A binder for this site on the N-acetyltransferase GCN5 from Algimonas faced a mixed chemical problem. The surface is made largely of β-strands, with hydrophobic side chains lying among acidic and basic ones, so covering the greasy parts also means accommodating charges that are otherwise comfortable in water.

Target sequence: MTPRLLTPDDAEVMAVIHAACFDKPWPALDMTVHVARDLCLGIGAPLMSFAILRRSDIDAEILTVATDPRKRGQGLAGRVLRTAEAQFRVAGLRNIFLEVAEDNVSARTLYKRLGFVPIGRRPGYYARPQGRIAAITYSLEL

The starting design was a 65-residue minibinder: MEEVIRFVSRYLRRNFGVDDFDLLRNPESGRVYFRYYPPDGDPRPRIRQVIRDERGRLRVERYDN

Co-folded model of the target and the binder:
Amino acid sequence: MTPRLLTPDDAEVMAVIHAACFDKPWPALDMTVHVARDLCLGIGAPLMSFAILRRSDIDAEILTVATDPRKRGQGLAGRVLRTAEAQFRVAGLRNIFLEVAEDNVSARTLYKRLGFVPIGRRPGYYARPQGRIAAITYSLEL
Amino acid sequence: MEEVIRFVSRYLRRNFGVDDFDLLRNPESGRVYFRYYPPDGDPRPRIRQVIRDERGRLRVERYDN
């Protein structure tokens, strides 16, 4: 099963998966906007895991990664992100960056496994009901 | 370290009129970056690499040939 470019037809399923993963999920309308604006790669038919990446002049940023909770433990998110990495290397990009909440252990474990390295920390960056949480900036150097 | 801060501050002021930035570093590769928010209304930060050329002078890595 090979990662594929997502289309507007995928927006509803993207939103369902995202809502299963996040407290503040992105609605299907936002997913339609992202499909038009950003690199949206996913795996599965029906969709099981996807990522949204925004490209700029010499780098890219991971905006979100989501995997159907029933399909976790199969390395799907890693396969999606490896495909994006390969495309960005061919395109001559220098880095993939992301920011993630310090307490998001599962995402940080995934990024470390993929070779991302922490390059900075921003204390008190995310507001939460229980207080503020740091943001960790990661880079994958291409 | 102090040299890099001065260079980035001057670069950002000259090119974008920006005073604030964060310095970031990959401890494994030793690469140094700075992050700033451009004044053009885009909420997304920009991250650029600081490099040294063959003569040891600080430069911002270019994205085109």
């Amino acid at each position: 099963m090979t990662p594929r470019l997502l289309t507007p037809d995928d927006a509803e399923v993207m939103a369902v998966i995202h809502a299963a993963c996040f407290d503040k999920p992105w609605p299907a309308l936002d997913m339609t906007v992202h499909v038009a604006r950003d690199l949206c790669l996913g795996i599965g038919a029906p969709l099981m895991s996807f990522a949204i990446l925004r490209r700029s002049d010499i780098d890219a940023e991971i905006l979100t990664v989501a995997t159907d909770p029933r399909k976790r433990g199969q390395g799907l998110a890693g396969r999606v992100l490896r495909t994006a990495e390969a495309q960005f290397r061919v395109a001559g990009l220098r880095n993939i960056f992301l920011e993630v909440a310090e307490d998001n252990v599962s995402a940080r474990t995934l990024y470390k496994r993929l070779g991302f390295v922490p390059i900075g920390r921003r204390p008190g960056y995310y507001a939460r009901p229980q207080g503020r949480i740091a943001a960790i900036t990661y880079s994958l150097e291409l | 370290m102090e040299e890099v801060i001065r260079f980035v501050s001057r670069y950002l002021r000259r090119n974008f009129g920006v005073d604030d930035f964060d310095l970031l570093r990959n401890p494994e590769s030793g690469r140094v970056y700075f992050r700033y928010y451009p004044p053009d209304g885009d909420p997304r930060p920009r991250i650029r690499q600081v490099i040294r050329d063959e003569r040891g002078r600080l430069r911002v890595e270019r994205y085109d040939n």

All structures and outcomes here were computed rather than measured, with each effect judged by comparing predicted interfaces.

In the starting model, the binder's first strand formed a backbone hydrogen bond with target Ile119, and the following turn lay over target Val117. Its second strand reached the target's Glu99 and Glu141, its third covered Phe97, and its C-terminal tail lay beside the target's Asp57, Ile58 and Arg94. Each substitution was made on the best design so far, called the template.

## Trial 1: R62E

R62E left the ranking essentially unchanged. Arg62, in the binder's tail, had no consistent partner, and glutamate only grazed target Ile58. With so little contact, reversing the charge apparently mattered little, and the starting design remained the template.

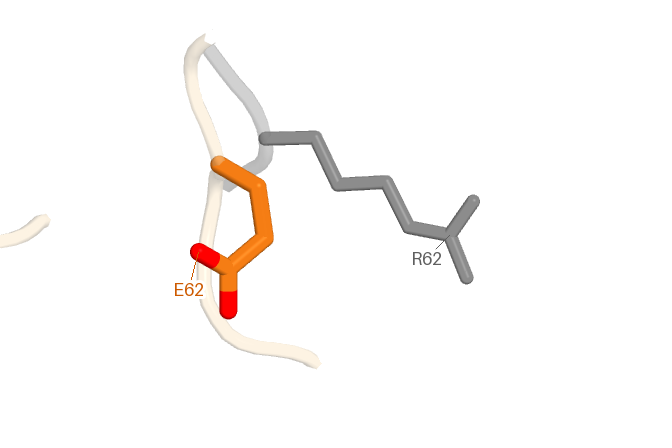
R62E is shown with the old binder laid onto the new pose, the old side chain gray and the new one orange; target residues, blue in close-ups, are too distant to be drawn here. In every panel, a dashed line is a polar contact in that particular model; a bond that most other predictions lack is treated as absent in the text.

## Trial 2: R59K

The conservative substitution R59K was computed to be neutral and was not kept. Neither arginine nor lysine at this position in the binder's fourth strand engaged the target in any sustained way.

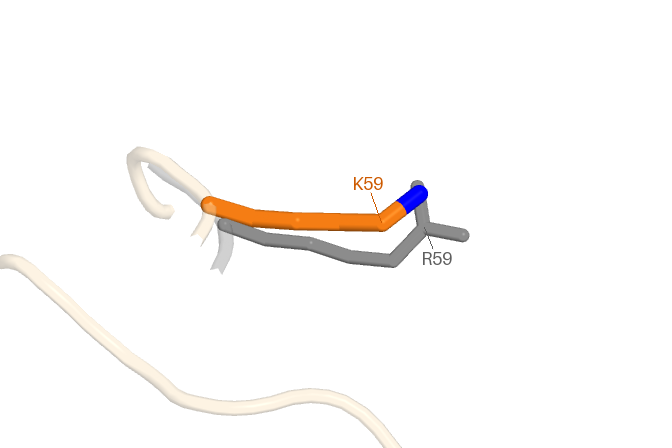
R59K is shown with no target residue near enough to draw.

## Trial 3: R35I

With R35I, the modelled interface deteriorated. From the second strand, Arg35 had formed a salt bridge with target Glu99, hydrogen-bonded to target Thr137 and lain against target Arg122 despite their like charges. Isoleucine could not be placed reliably, so its contacts are uncertain. A short hydrocarbon cannot supply either polar interaction, which probably explains the loss, and arginine stayed.

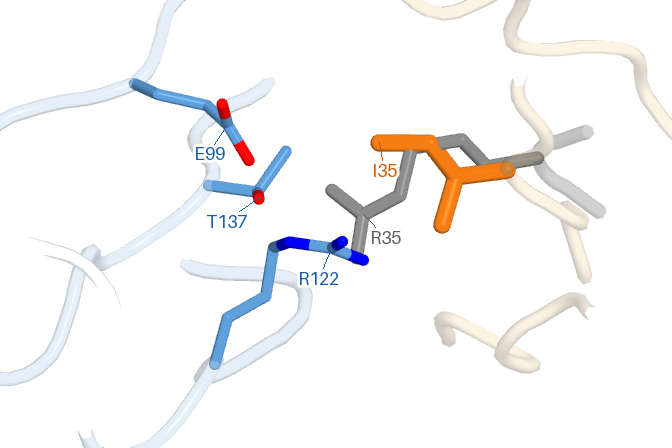
R35I is shown with target Glu99, Arg122 and Thr137.

## Trial 4: Y63K

Y63K brought a predicted gain and became the template. Tyr63, in the tail, had rested against target Asp57 and Ile58. Lysine kept the Ile58 contact but approached the like charge of target Arg55, while binder Tyr33 lost its packing against target Asn95. These contacts do not explain the gain, although a flexible side chain may have let the tail settle more easily.

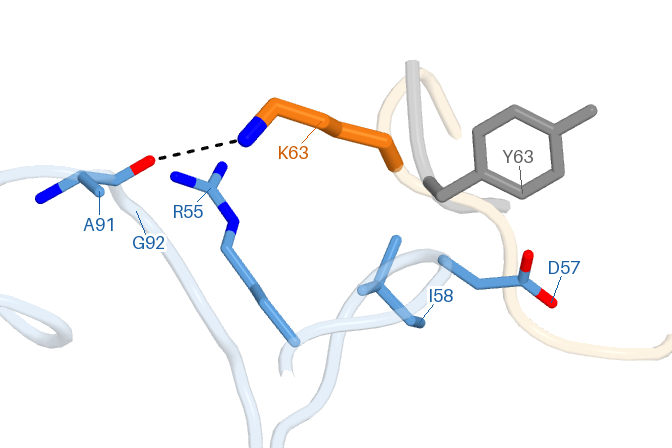
Y63K is shown among target Arg55, Asp57, Ile58, Ala91 and Gly92.

## Trial 5: R62T

R62T ranked higher and was carried forward with Lys63. Arg62 had only brushed target Ile58 and Arg94 in this template. After the substitution, the backbones of both Thr62 and Lys63 hydrogen-bonded to target Arg94, although a salt bridge from binder Asp22 to target Arg122 dropped out of this model. Because glutamate had been neutral here, albeit on the earlier template, removing arginine seems insufficient as an explanation. The β-branched threonine may have favored an extended backbone facing Arg94.

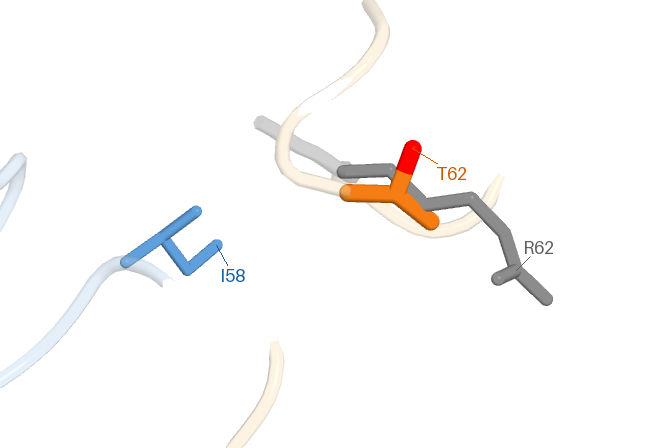
R62T is shown beside target Ile58.

## Trial 6: Q49R

The modelled interaction got stronger with Q49R, which joined Thr62 and Lys63 in the template. Gln49, on the third strand, had made marginal contact with target Asn95, and arginine found no lasting partner at all. No direct contact accounts for this gain.

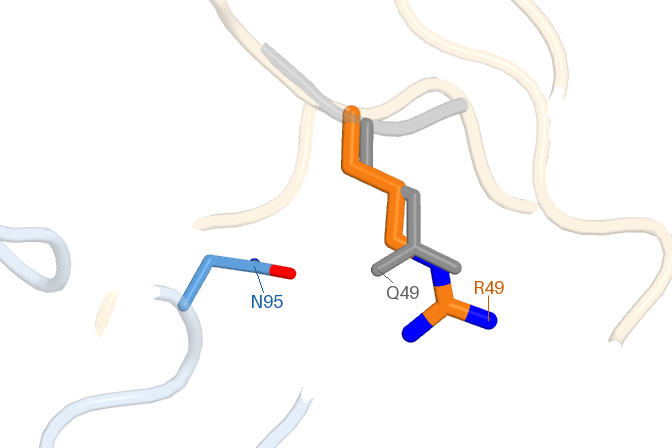
Q49R is shown near target Asn95.

## Trial 7: R31H

R31H ranked about level with the template, which kept its arginine. On the second strand, Arg31 had lain against target Glu141 and formed a salt bridge with it. Histidine preserved the packing and offered a hydrogen bond instead, suggesting that a polar partner for this carboxylate could serve without a full positive charge.

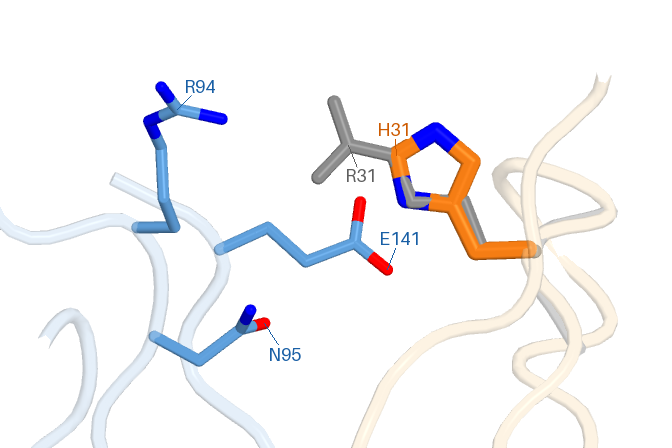
R31H is shown with target Arg94, Asn95 and Glu141.

## Trial 8: P43L

P43L made no appreciable difference to the prediction and was set aside. Neither proline nor leucine in this binder loop stayed in contact with the target, so the added hydrocarbon evidently had nothing to cover.

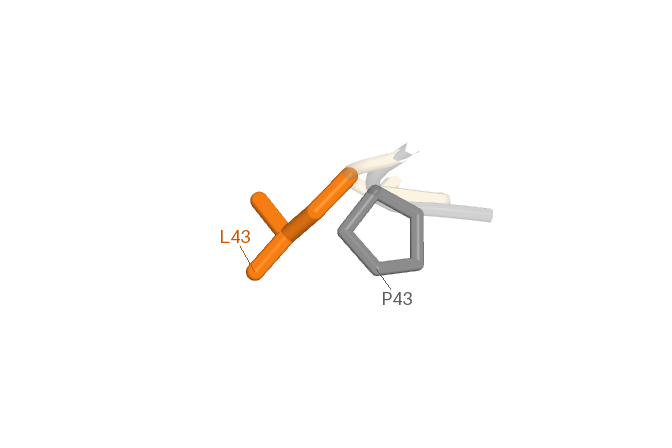
P43L is shown without target residues, none being close enough.

## Trial 9: Y33F

Y33F was computed to be unfavorable and was dropped. Tyr33, on the second strand, had done a double job, its ring covering target Phe97 and Ile119 while its hydroxyl hydrogen-bonded to target Asn95 and Glu141. Phenylalanine retained the hydrophobic contacts and touched Asn95, but the hydrogen bonds disappeared, as did the packing of binder Asn26 against Glu141. The hydroxyl probably mattered because it satisfied polar groups at the rim of the hydrophobic patch.

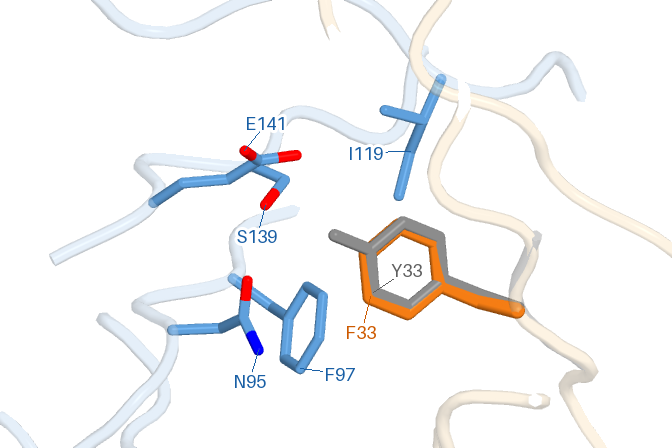
Y33F is shown among target Asn95, Phe97, Ile119, Ser139 and Glu141.

## Trial 10: R25H

The ranking held steady with R25H, and the template stayed as it was. Arginine and histidine made the same backbone-to-backbone hydrogen bond with target Ile119, an interaction that does not use the side chain. Binder Pro27 lost contact with target Val117 at no evident cost.

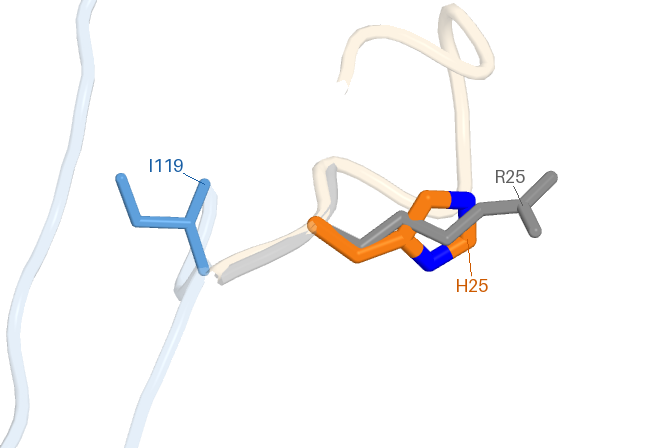
R25H is shown beside target Ile119.

## Trial 11: R46Q

R46Q produced neither a predicted gain nor a loss, and was not adopted. Arg46, on the third strand, had just skimmed target Ser56, and glutamine made no persistent contact. A salt bridge appeared between binder Asp42 and target Arg37 without lifting the ranking.

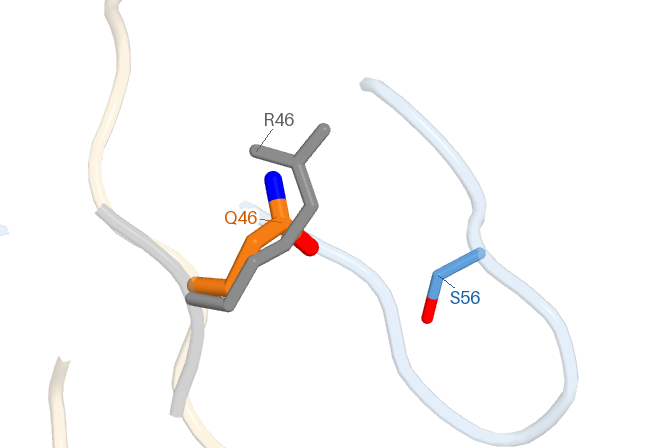
R46Q is shown near target Ser56.

## Trial 12: E61L

E61L led to a predicted loss and was discarded. The binder's Glu61 had nestled against target Ile58 and Arg94, forming a salt bridge with the latter. Leucine kept only the Ile58 contact. The charge pair likely helped tether the tail in a way that hydrophobic contact alone could not.

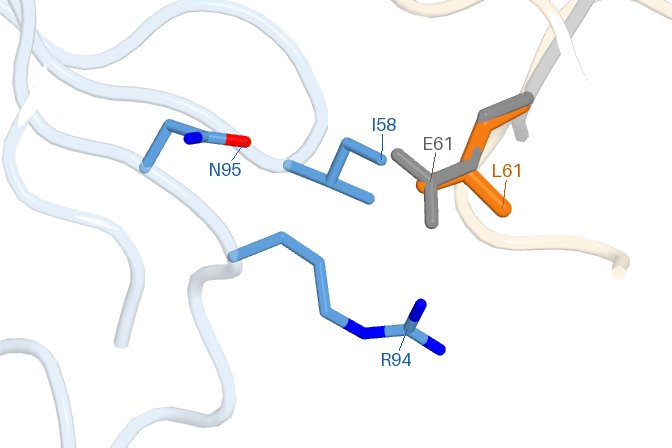
The binder's E61L is shown with target Ile58, Arg94 and Asn95.

## Trial 13: I47W

I47W ranked much like the template and was not retained. Ile47, on the third strand, had sat against target Phe97, and tryptophan extended this contact to the target's Glu61 and Glu99. The extra surface was acidic, so any benefit from packing may have been offset by the cost of shielding carboxylates from water. Binder Tyr33 also lost its contact with target Ile119.

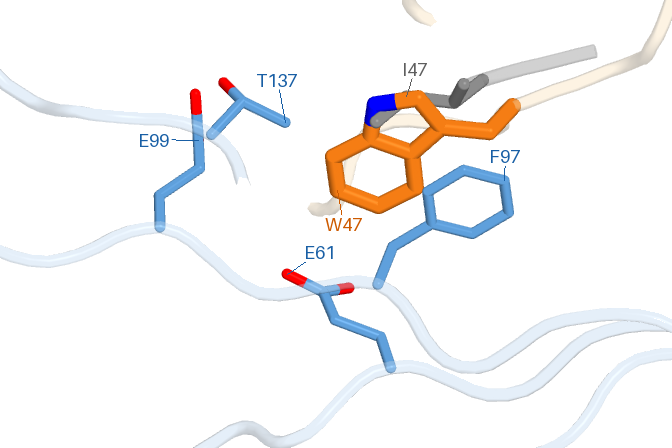
I47W is shown among target Glu61, Phe97, Glu99 and Thr137.

## Trial 14: D42Y

The computed effect of D42Y was negligible, so aspartate stayed. In the template, this loop residue formed a salt bridge with target Arg54. Tyrosine instead hydrogen-bonded to that arginine and lay against it, while binder Arg44 gained packing with target Glu61. One way of engaging an arginine seems to have been traded for a comparable one.

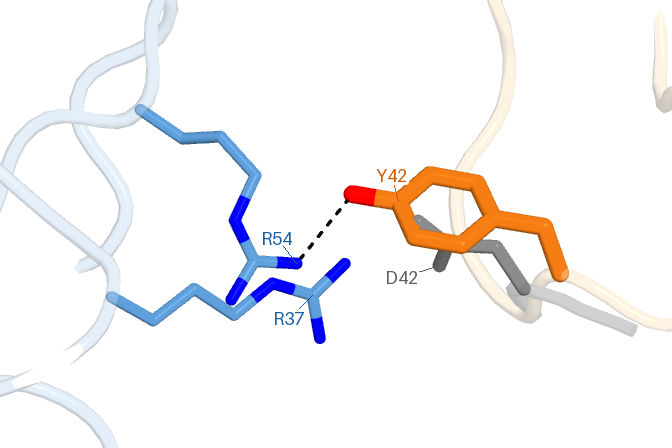
D42Y is shown with target Arg37 and Arg54.

## Trial 15: L24P

The modelled interaction got weaker with L24P, and leucine was retained. Both residues contacted target Ile119, but with the substitution binder Pro27 no longer rested on target Val117. Proline lacks an amide hydrogen and restricts the backbone, so it may have distorted the first strand just where it pairs with the target.

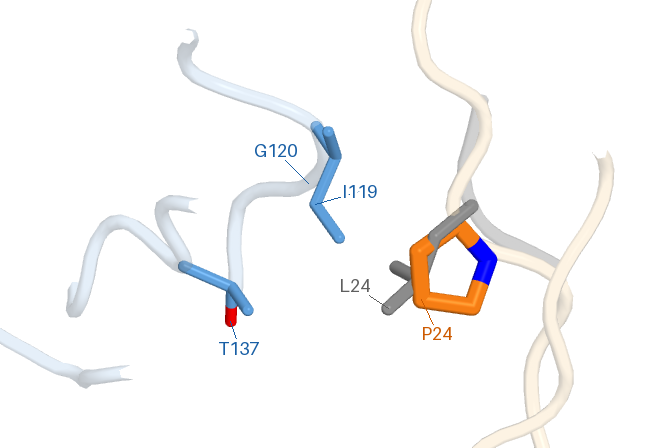
L24P is shown beside target Ile119, Gly120 and Thr137.

## Trial 16: R25M

R25M was neutral in the prediction and was not carried forward. Methionine kept the main-chain hydrogen bond to target Ile119, as arginine and histidine had. Similar results from such different side chains suggest that this position contributed chiefly through its backbone.

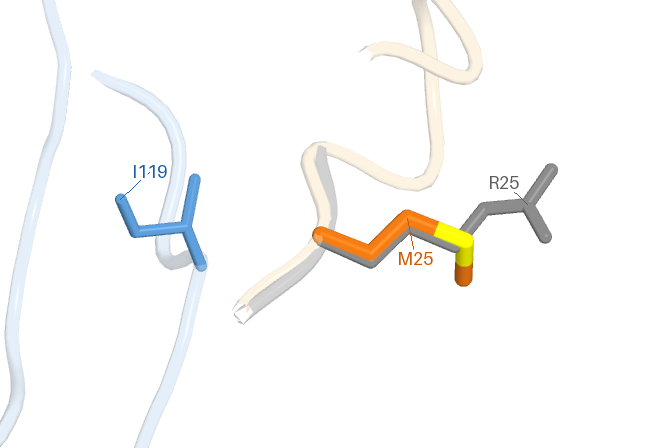
R25M is shown next to target Ile119.

## Trial 17: K63Y

K63Y, a return to the starting residue, ranked lower. Lys63 made only glancing contact with target Ile58 and Arg94 in the template's model. Tyrosine lay against target Asp57 and Ile58, hydrogen-bonded to target Arg55 and the Asp57 backbone, and reached Arg94 through its own backbone. These richer contacts do not explain the loss. The result nevertheless agreed with trial 4, now in the presence of Thr62 and Arg49, and lysine stayed.

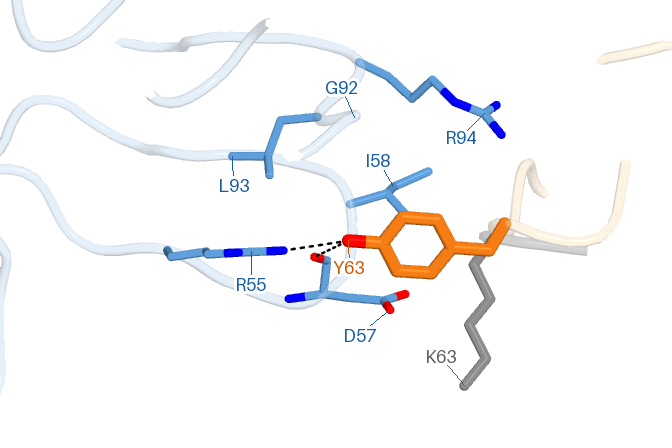
K63Y is shown among target Arg55, Asp57, Ile58, Gly92, Leu93 and Arg94.

## Trial 18: E28M

E28M did not shift the ranking, and the template was unchanged. Glutamate and methionine both leaned on target Val117 from the turn after the first strand. The aliphatic stem of glutamate may already have supplied what this contact could use.

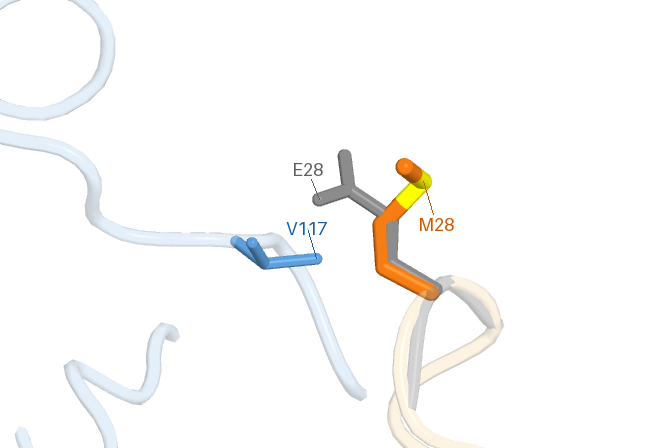
E28M is shown beside target Val117.

## Trial 19: R31P

With R31P, the modelled interface deteriorated sharply, and the substitution was rejected. The packing and salt bridge between Arg31 and target Glu141 gave way to a faint contact. Binder Asn26 also lost its hydrogen bond to Glu141 and its packing against that residue and target Ile119. A new hydrogen bond from binder Tyr33 to target Ser139 did not compensate. Since histidine had been tolerated, lost charge alone is an unlikely cause. Proline probably both removed a polar partner and deformed the hairpin that presents Asn26.

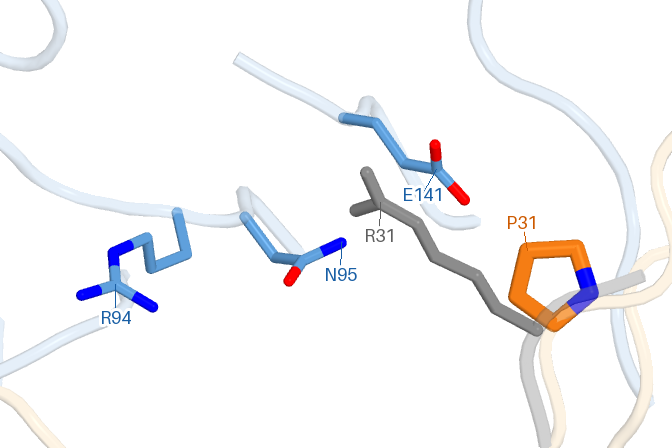
R31P is shown with target Arg94, Asn95 and Glu141.

## The final design

The best design carried Q49R/R62T/Y63K. It ranked far higher than the start, and its interface was predicted with confidence.

Final sequence: MEEVIRFVSRYLRRNFGVDDFDLLRNPESGRVYFRYYPPDGDPRPRIRRVIRDERGRLRVETKDN

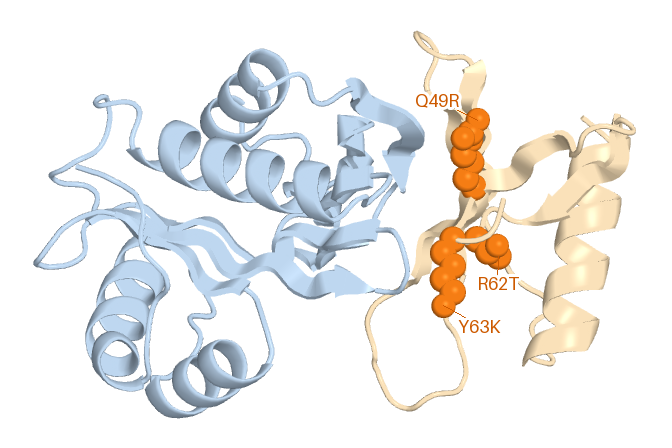
The whole final complex is shown with the target pale blue, the binder pale orange and the side chains changed by Q49R/R62T/Y63K as orange spheres.

## What this target wants

The predictions favored an undistorted binder hairpin laid against target Val117 and Ile119, with Leu24 providing hydrophobic contact and position 25 a backbone hydrogen bond. Target Phe97 was covered by binder Tyr33 and Ile47, with no benefit from extra bulk at position 47. Around this patch, the models preferred polar partners: the Tyr33 hydroxyl for target Asn95 and Glu141, arginine or histidine at position 31 for Glu141, and Arg35 for target Glu99 and Thr137. Binder Asn26 and Ser29 also hydrogen-bonded to Glu141, although neither was varied.

In the binder's tail, the predictions favored glutamate at position 61 to pair with target Arg94, threonine at 62, and lysine over tyrosine at 63. That last preference, like the one for arginine at 49, had no clear explanation in the contacts. The substitutions tried at binder positions 25, 28, 42, 43, 46 and 59 made little difference. The changes to avoid, by these predictions, were proline at strand positions 24 and 31 and purely hydrophobic replacements that stripped the polar groups from Tyr33, Arg35 or the binder's Glu61.